Tuning an antibody against a Methylomonas prophage protein

The target is the prophage CP4-57 regulatory protein from Methylomonas, or one domain of it: MAKNIIMLLRFAAASEATGRPRTSFYRAIKAGLLPPPIKIGEASAWPSNEIEIINKAFIAGKSELEIKQLVSDLVAARAHAA

The starting binder is an antibody Fv with a heavy chain (HC) and a light chain (LC): VH: QVQLQQSRAELARPGASVKMSCKASGYTYNYLTMQWVKQRPGQALEWIGYIFPELDVAKNNQKFKDKATLTADKSSSTAYMQLSSLTSDDSAVYYCARRHNQQHYWGQGTTLTVSS VL: DIVLTQSPAILSVTPGDSVSLSCRASQSVSEFLHWYQQRSHESPRLLITYIKVQASGIPSRFSGNGSGTDFTLNINSVETEDFGMYFCQQSLGMLGTFGGGTKLEIK

Modelled complex:
Amino acid sequence: MAKNIIMLLRFAAASEATGRPRTSFYRAIKAGLLPPPIKIGEASAWPSNEIEIINKAFIAGKSELEIKQLVSDLVAARAHAA
Amino acid sequence: QVQLQQSRAELARPGASVKMSCKASGYTYNYLTMQWVKQRPGQALEWIGYIFPELDVAKNNQKFKDKATLTADKSSSTAYMQLSSLTSDDSAVYYCARRHNQQHYWGQGTTLTVSS
Amino acid sequence: DIVLTQSPAILSVTPGDSVSLSCRASQSVSEFLHWYQQRSHESPRLLITYIKVQASGIPSRFSGNGSGTDFTLNINSVETEDFGMYFCQQSLGMLGTFGGGTKLEIK
């Protein structure tokens, strides 16, 4: 069964999903290779669909510049999510 | 081999609507935007907007927010642009374009002529 | 909204000259600045992407540089096939704004 629910991943799940421990994870955000979190109250979370799309870009061998472009696109798309 | 094939030239009357298409082929990667661009004869390229089909998100340049409607059919890898309430200012060549692997692919353009 | 201003609007040169075309953004576009060539009656052709990355099949005489808000396309030793229109474009946040263009014409 295909599941289309977007999950909001807390750090531990997002870290595991990207294969990046804490230091690497936040360094990647600063470098524009991962999106900044959204907030749920005071908690930070990362949309699972964004992580999946970025992971697929890495698997496809996209350049670092292309991944930065993709992250910019994903963050911009948050403002228009329906 | 990546290709963007656009629909044929259109002739329309003022006040009508037209819908043009852009079919993508040669891709295995599905997380790509499609951009739309207008160019009147001898004029600059003018960005209309984009659609990101896998996110179900589209956005128009403010100038085109009431003029252009961007949609896509993922199953056929085809993007569509509908132009409404046509005037002579809408007479132009319209391009679709897509960035992929540090390349930027352009369709051949669809010419729209609006005349009374 | 981000505005891209290209200068000069028209650049008249003799084949063999080296030239620089300017594109200035009203605010930072990060690395997301691209250059296109458009010959008469053709679709635009990507020359340079991400400021300085040369597109496939583009001659080495084309190069790009700049950062943030100020960008330059260089054409070393203009050839007769290089005459036409040149556009910059930014792609920050899925936007696709174009500059007004520079016409490179024979003197």

Residues are numbered sequentially along each chain. Binder residues are marked HC or LC, and unmarked ones belong to the target. Every effect comes from comparing modelled interfaces, so structures and outcomes alike are computed, not measured.

The site is a largely helical stretch toward the target's C-terminus. HC Tyr29 and HC Tyr31 cover the region from Ile53 to Lys62, the third HC loop hydrogen-bonds to Lys62, Ser63 and Glu66, and the second reaches Ala77 and His80. The light chain follows the helix from Leu65 to Ala77.

The first mutant changes HC histidine 100 to tyrosine, and predicted binding is about the same. Histidine hydrogen-bonds to Lys62, whereas tyrosine only grazes Lys62 and Glu66, so that bond seems to be worth little. The starting design remains the running best.

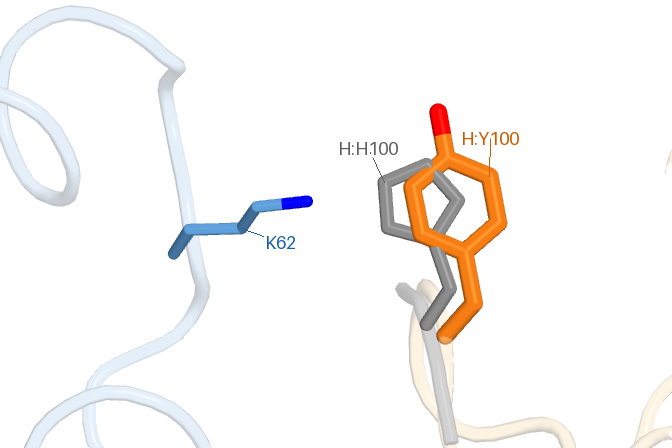
HC histidine 100 to tyrosine beside Lys62, with the old side chain gray, the new one orange and the target blue. Only one of the repeated predictions is pictured each time, with dashes for its possible hydrogen bonds; the text goes by what most predictions agree on, which may be fewer bonds.

Changing HC tyrosine 29 to phenylalanine along with HC valine 57 to alanine is computed to be favorable. Without its hydroxyl, the ring still lies against Ala57 and Lys62 but trades Ala60 for Lys56. The smaller HC Ala57 keeps His80 and lets go of Ala77. A plain ring may suit the hydrocarbon stems of the lysines, though either substitution could supply the gain. Both are carried forward.

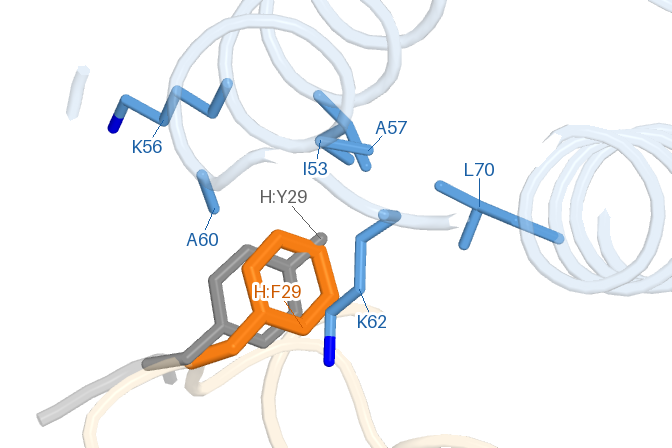
HC tyrosine 29 to phenylalanine among target residues including Lys56, Ala57, Ala60 and Lys62.

With HC histidine 100 to glutamine and LC phenylalanine 32 to histidine, the mutant ranks far lower. Its pose is too uncertain for new contacts to be read. LC Phe32 normally rests on Lys68, Gln69 and Ser72, which a smaller, more polar ring might cover poorly, but the HC substitution may share the blame.

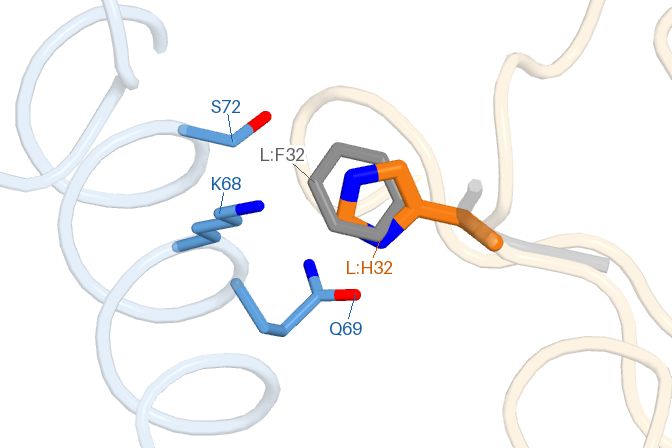
LC phenylalanine 32 to histidine, with Lys68, Gln69 and Ser72.

The next mutant combines HC asparagine 30 to threonine, HC histidine 100 to aspartate, HC glutamine 102 to glycine and LC methionine 94 to alanine. Predicted binding is stronger, and it becomes the running best. HC Asp100 turns the hydrogen bond with the positively charged Lys62 into a salt bridge. HC Gly102 gives up a bond to Ser63 and packing against Glu66, while LC Ala94 gives up Ala76 and Ala77, yet each keeps its backbone hydrogen bond, to Glu66 and Asp73 respectively. HC position 30 has no lasting contact either way.

Elsewhere, HC Asp56 gains a backbone-to-backbone hydrogen bond with Ala82, HC Ala57 reaches Ala81, and HC Asn101 loses its bond to Lys62. The salt bridge is an appealing explanation, but no single substitution can be credited.

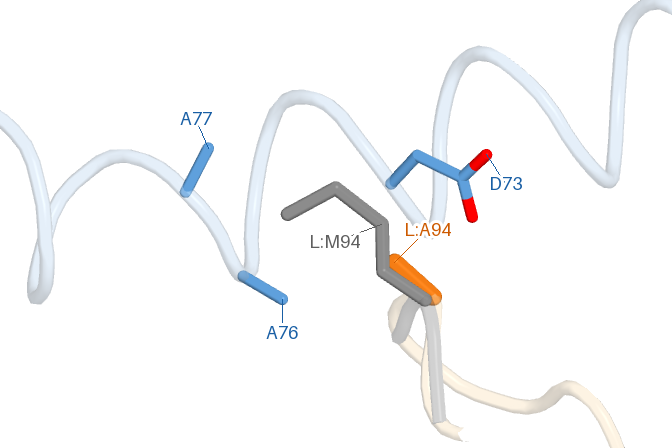
LC methionine 94 to alanine, with Asp73, Ala76 and Ala77.

Together, HC tyrosine 31 to tryptophan, HC phenylalanine 52 to glycine, HC arginine 99 to serine and LC glycine 93 to asparagine are predicted to be very harmful. No reliable pose emerges. In the running best, HC Tyr31 lies against Ile53 and Lys56 and hydrogen-bonds to the latter, HC Phe52 covers Asp73 and Leu74, and the LC Gly93 backbone bonds to Ser72. Only HC Arg99 lacks a regular partner. Enlarging one ring while deleting another plausibly spoils the fit, though the causes cannot be separated.

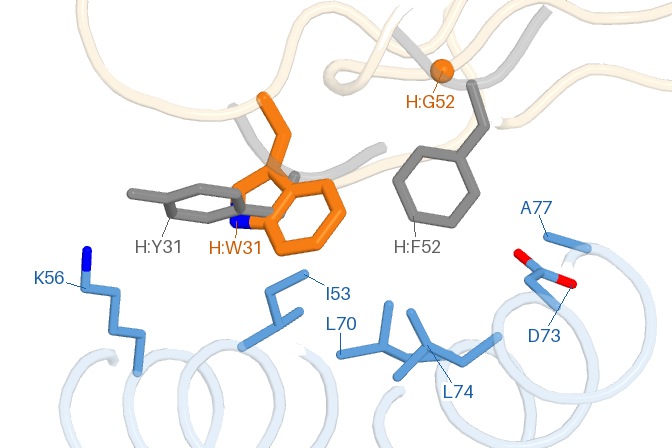
HC tyrosine 31 to tryptophan and HC phenylalanine 52 to glycine, laid onto the earlier pose near Ile53, Lys56, Asp73 and Leu74.

HC leucine 32 to threonine is computed to be neutral and is not kept. Neither side chain holds a contact with the target. HC Arg99 gains a salt bridge with Asp73 and HC Asn101 recovers its bond to Lys62, a reminder that extra polar contacts need not lift a design.

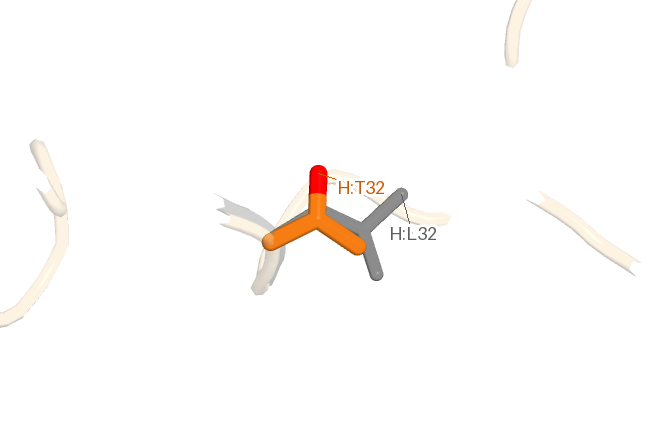
HC leucine 32 to threonine, with no target residue close enough to draw.

A mutant carrying HC tyrosine 31 to aspartate, HC aspartate 100 to histidine, HC glycine 102 to phenylalanine and LC glycine 93 to alanine ranks far below the running best. It cannot be placed on the target with confidence. It removes both the ring beside Ile53 and the charge paired with Lys62, and adds side chains where the backbone approaches Glu66 and Ser72. Any of these could contribute.

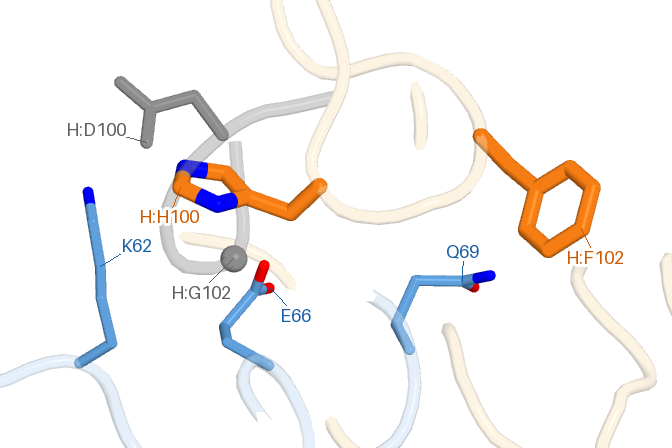
HC aspartate 100 to histidine and HC glycine 102 to phenylalanine, laid onto the earlier pose with Lys62, Glu66 and Gln69.

Taking HC leucine 55 to tryptophan weakens predicted binding. In the running best the leucine sits against Leu74, whereas tryptophan leans on Ile53. HC Tyr31 stops packing against Lys56, HC Phe52 moves from Leu74 to Ala77, and the HC Asp56 bond to Ala82 disappears. The bulky ring seems to disturb its neighbors more than a new hydrogen bond from HC Tyr50 to His80 can repay.

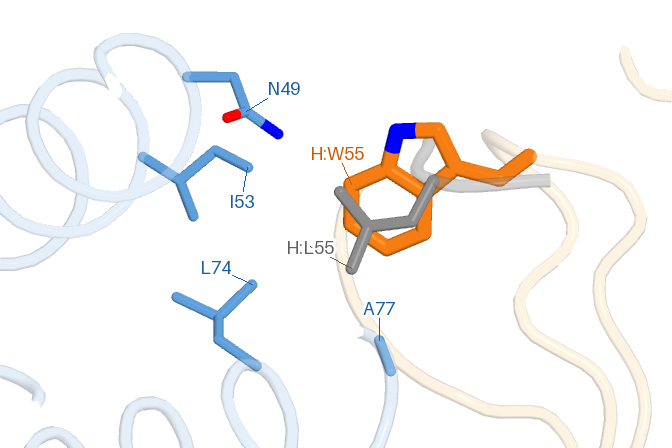
HC leucine 55 to tryptophan, with Asn49, Ile53, Leu74 and Ala77.

HC tyrosine 31 to aspartate, now on its own, makes predicted binding much weaker. No dependable pose remains. An acid might look like a good partner for Lys56, but it is probably too short and polar to replace a ring spanning that lysine and Ile53. This substitution alone could have sunk the earlier mutant that contained it, although that does not clear its companions.

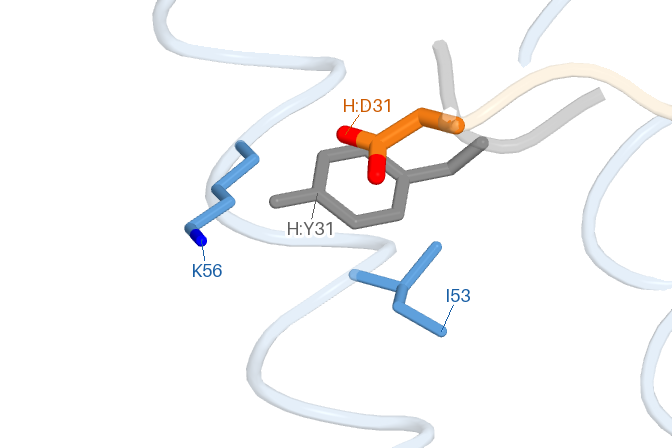
HC tyrosine 31 to aspartate, laid onto the earlier pose with Ile53 and Lys56.

HC histidine 104 to alanine is predicted to be helpful and joins the running best. Neither residue has a steady hold on the target, so the effect is presumably indirect, perhaps through the shape of the third HC loop. HC Ala57 now packs against Ala77, and HC Asn101 again bonds to Lys62. That bond also returned in a neutral mutant, so it is unlikely to be the whole explanation.

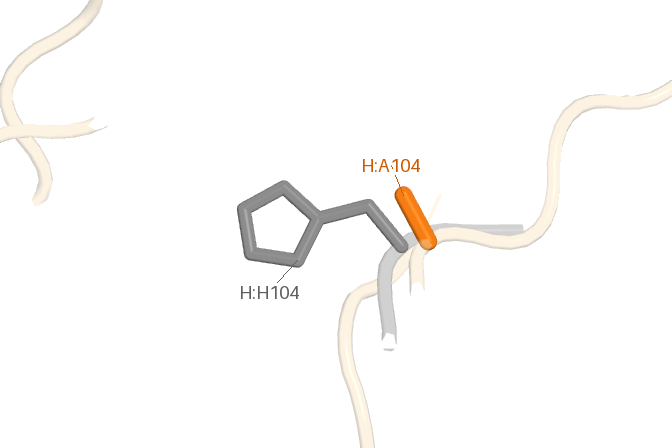
HC histidine 104 to alanine, with no target residue near enough to show.

Pairing HC alanine 58 to proline with LC serine 91 to aspartate is computed to be strongly unfavorable. LC Asp91 keeps the serine's hydrogen bonds to Gln69, and HC Arg99 also bonds to that glutamine. HC position 58 loses a faint touch on His80, while its neighbors HC Asp56 and HC Ala57 lose Ala82 and Ala81. Proline may distort that loop, or the new charge may be costly to bury.

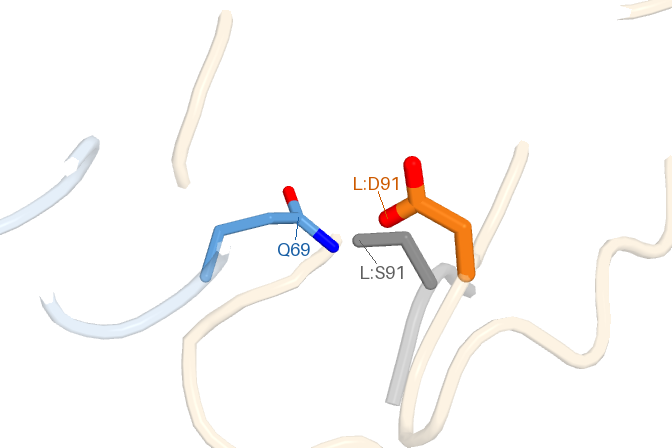
LC serine 91 to aspartate beside Gln69.

The mutant with HC alanine 57 to tyrosine and HC lysine 59 to arginine ranks lower. Tyrosine keeps Ala77 and His80 but loses Ala81, and arginine only brushes His80, where lysine had packed. The HC Asp56 bond to Ala82 is gone again. Larger side chains may hold this loop away from the target's tail, though neither is tested alone.

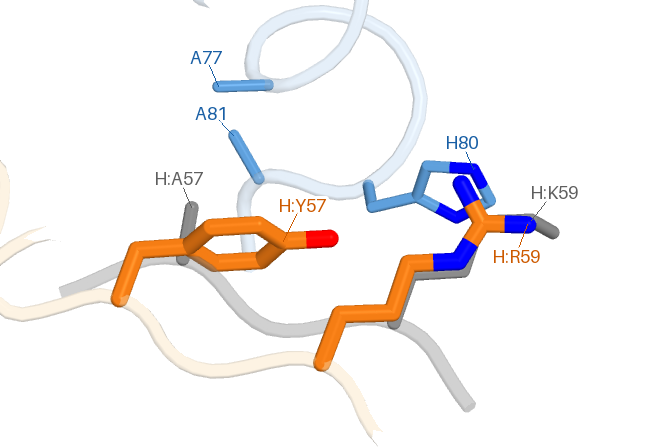
HC alanine 57 to tyrosine and HC lysine 59 to arginine, with Ala77, His80 and Ala81.

Next come HC tyrosine 31 to arginine, HC aspartate 100 to asparagine, LC leucine 92 to isoleucine and LC glycine 93 to lysine. Predicted binding is far weaker, and the binder sits differently. HC Arg31 leaves Ile53 and Lys56 to skim Leu65, and HC Asn100 loses Lys62. LC positions 92 and 93, formerly by Ser72, now meet Lys62, through a backbone bond and a glancing contact respectively. Repulsion between the arginine and Lys56 could contribute, but the shifted pose obscures individual effects.

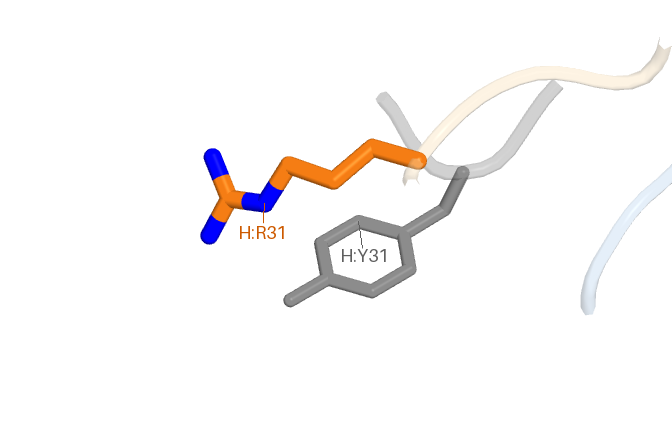
HC tyrosine 31 to arginine, with the old binder laid onto the new pose and no target residue close enough to draw.

LC phenylalanine 32 to tyrosine is predicted to be harmless but no better, and is not kept. The ring stays against Lys68 and Gln69, gaining a hydrogen bond to the Lys68 backbone while losing Ser72. The exchange appears to be roughly even.

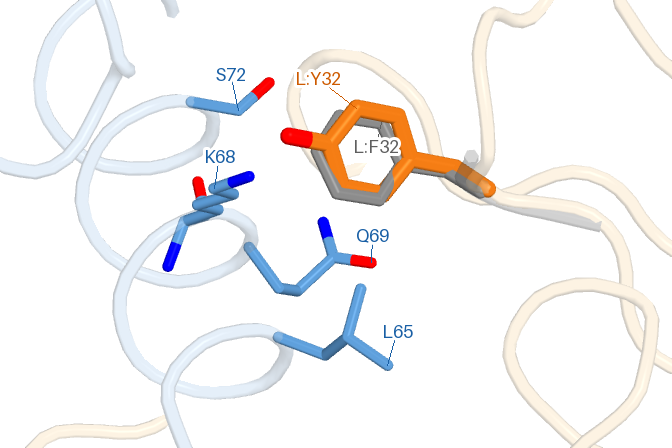
LC phenylalanine 32 to tyrosine, with Leu65, Lys68, Gln69 and Ser72.

HC tyrosine 50 to phenylalanine ranks about level with the running best, which stays as it is. Tyrosine makes only marginal contact with Ala76, Ala77 and His80, and phenylalanine makes none that lasts, so the hydroxyl looks dispensable.

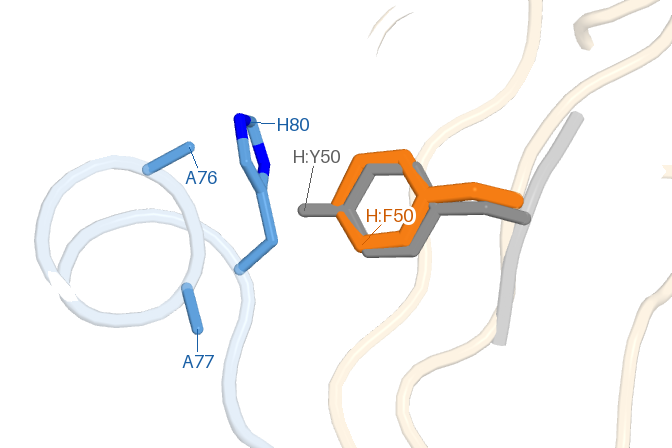
HC tyrosine 50 to phenylalanine, with Ala76, Ala77 and His80.

The best design overall carries HC Phe29, HC Thr30, HC Ala57, HC Asp100, HC Gly102, HC Ala104 and LC Ala94. It ranks far higher than the start, and its interface is predicted with confidence.

Its sequence is: VH: QVQLQQSRAELARPGASVKMSCKASGYTFTYLTMQWVKQRPGQALEWIGYIFPELDAAKNNQKFKDKATLTADKSSSTAYMQLSSLTSDDSAVYYCARRDNGQAYWGQGTTLTVSS VL: DIVLTQSPAILSVTPGDSVSLSCRASQSVSEFLHWYQQRSHESPRLLITYIKVQASGIPSRFSGNGSGTDFTLNINSVETEDFGMYFCQQSLGALGTFGGGTKLEIK

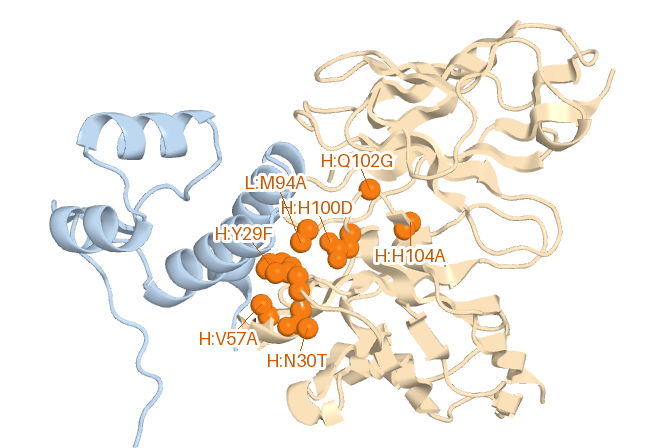
The whole final complex, with the target pale blue, the binder pale orange and side chains that differ from the start as orange spheres.

For this target, the predictions favor aromatic rings laid along the helices: HC Phe29 and HC Tyr31 around Lys56, HC Phe52 on Asp73 and Leu74, LC Tyr50 by Leu65, and phenylalanine or tyrosine at LC position 32. The evidence is most direct for HC Tyr31. The favored design also pairs acids with lysines, HC Asp100 with Lys62 and LC Glu31 with Lys68, while the third loops of both chains make backbone hydrogen bonds to Glu66, Gln69, Ser72 and Asp73. Small residues suffice at HC position 102 and LC position 94, and alanine is preferred to histidine at HC position 104.

Near the target's tail, the predictions favor a compact second HC loop, with leucine at 55 and alanine at 57, since every mutant that loses the backbone bond to Ala82 ranks lower. They argue against a charge at HC position 31 and tryptophan at HC position 55, and, less directly, against bulk or proline elsewhere in that second loop.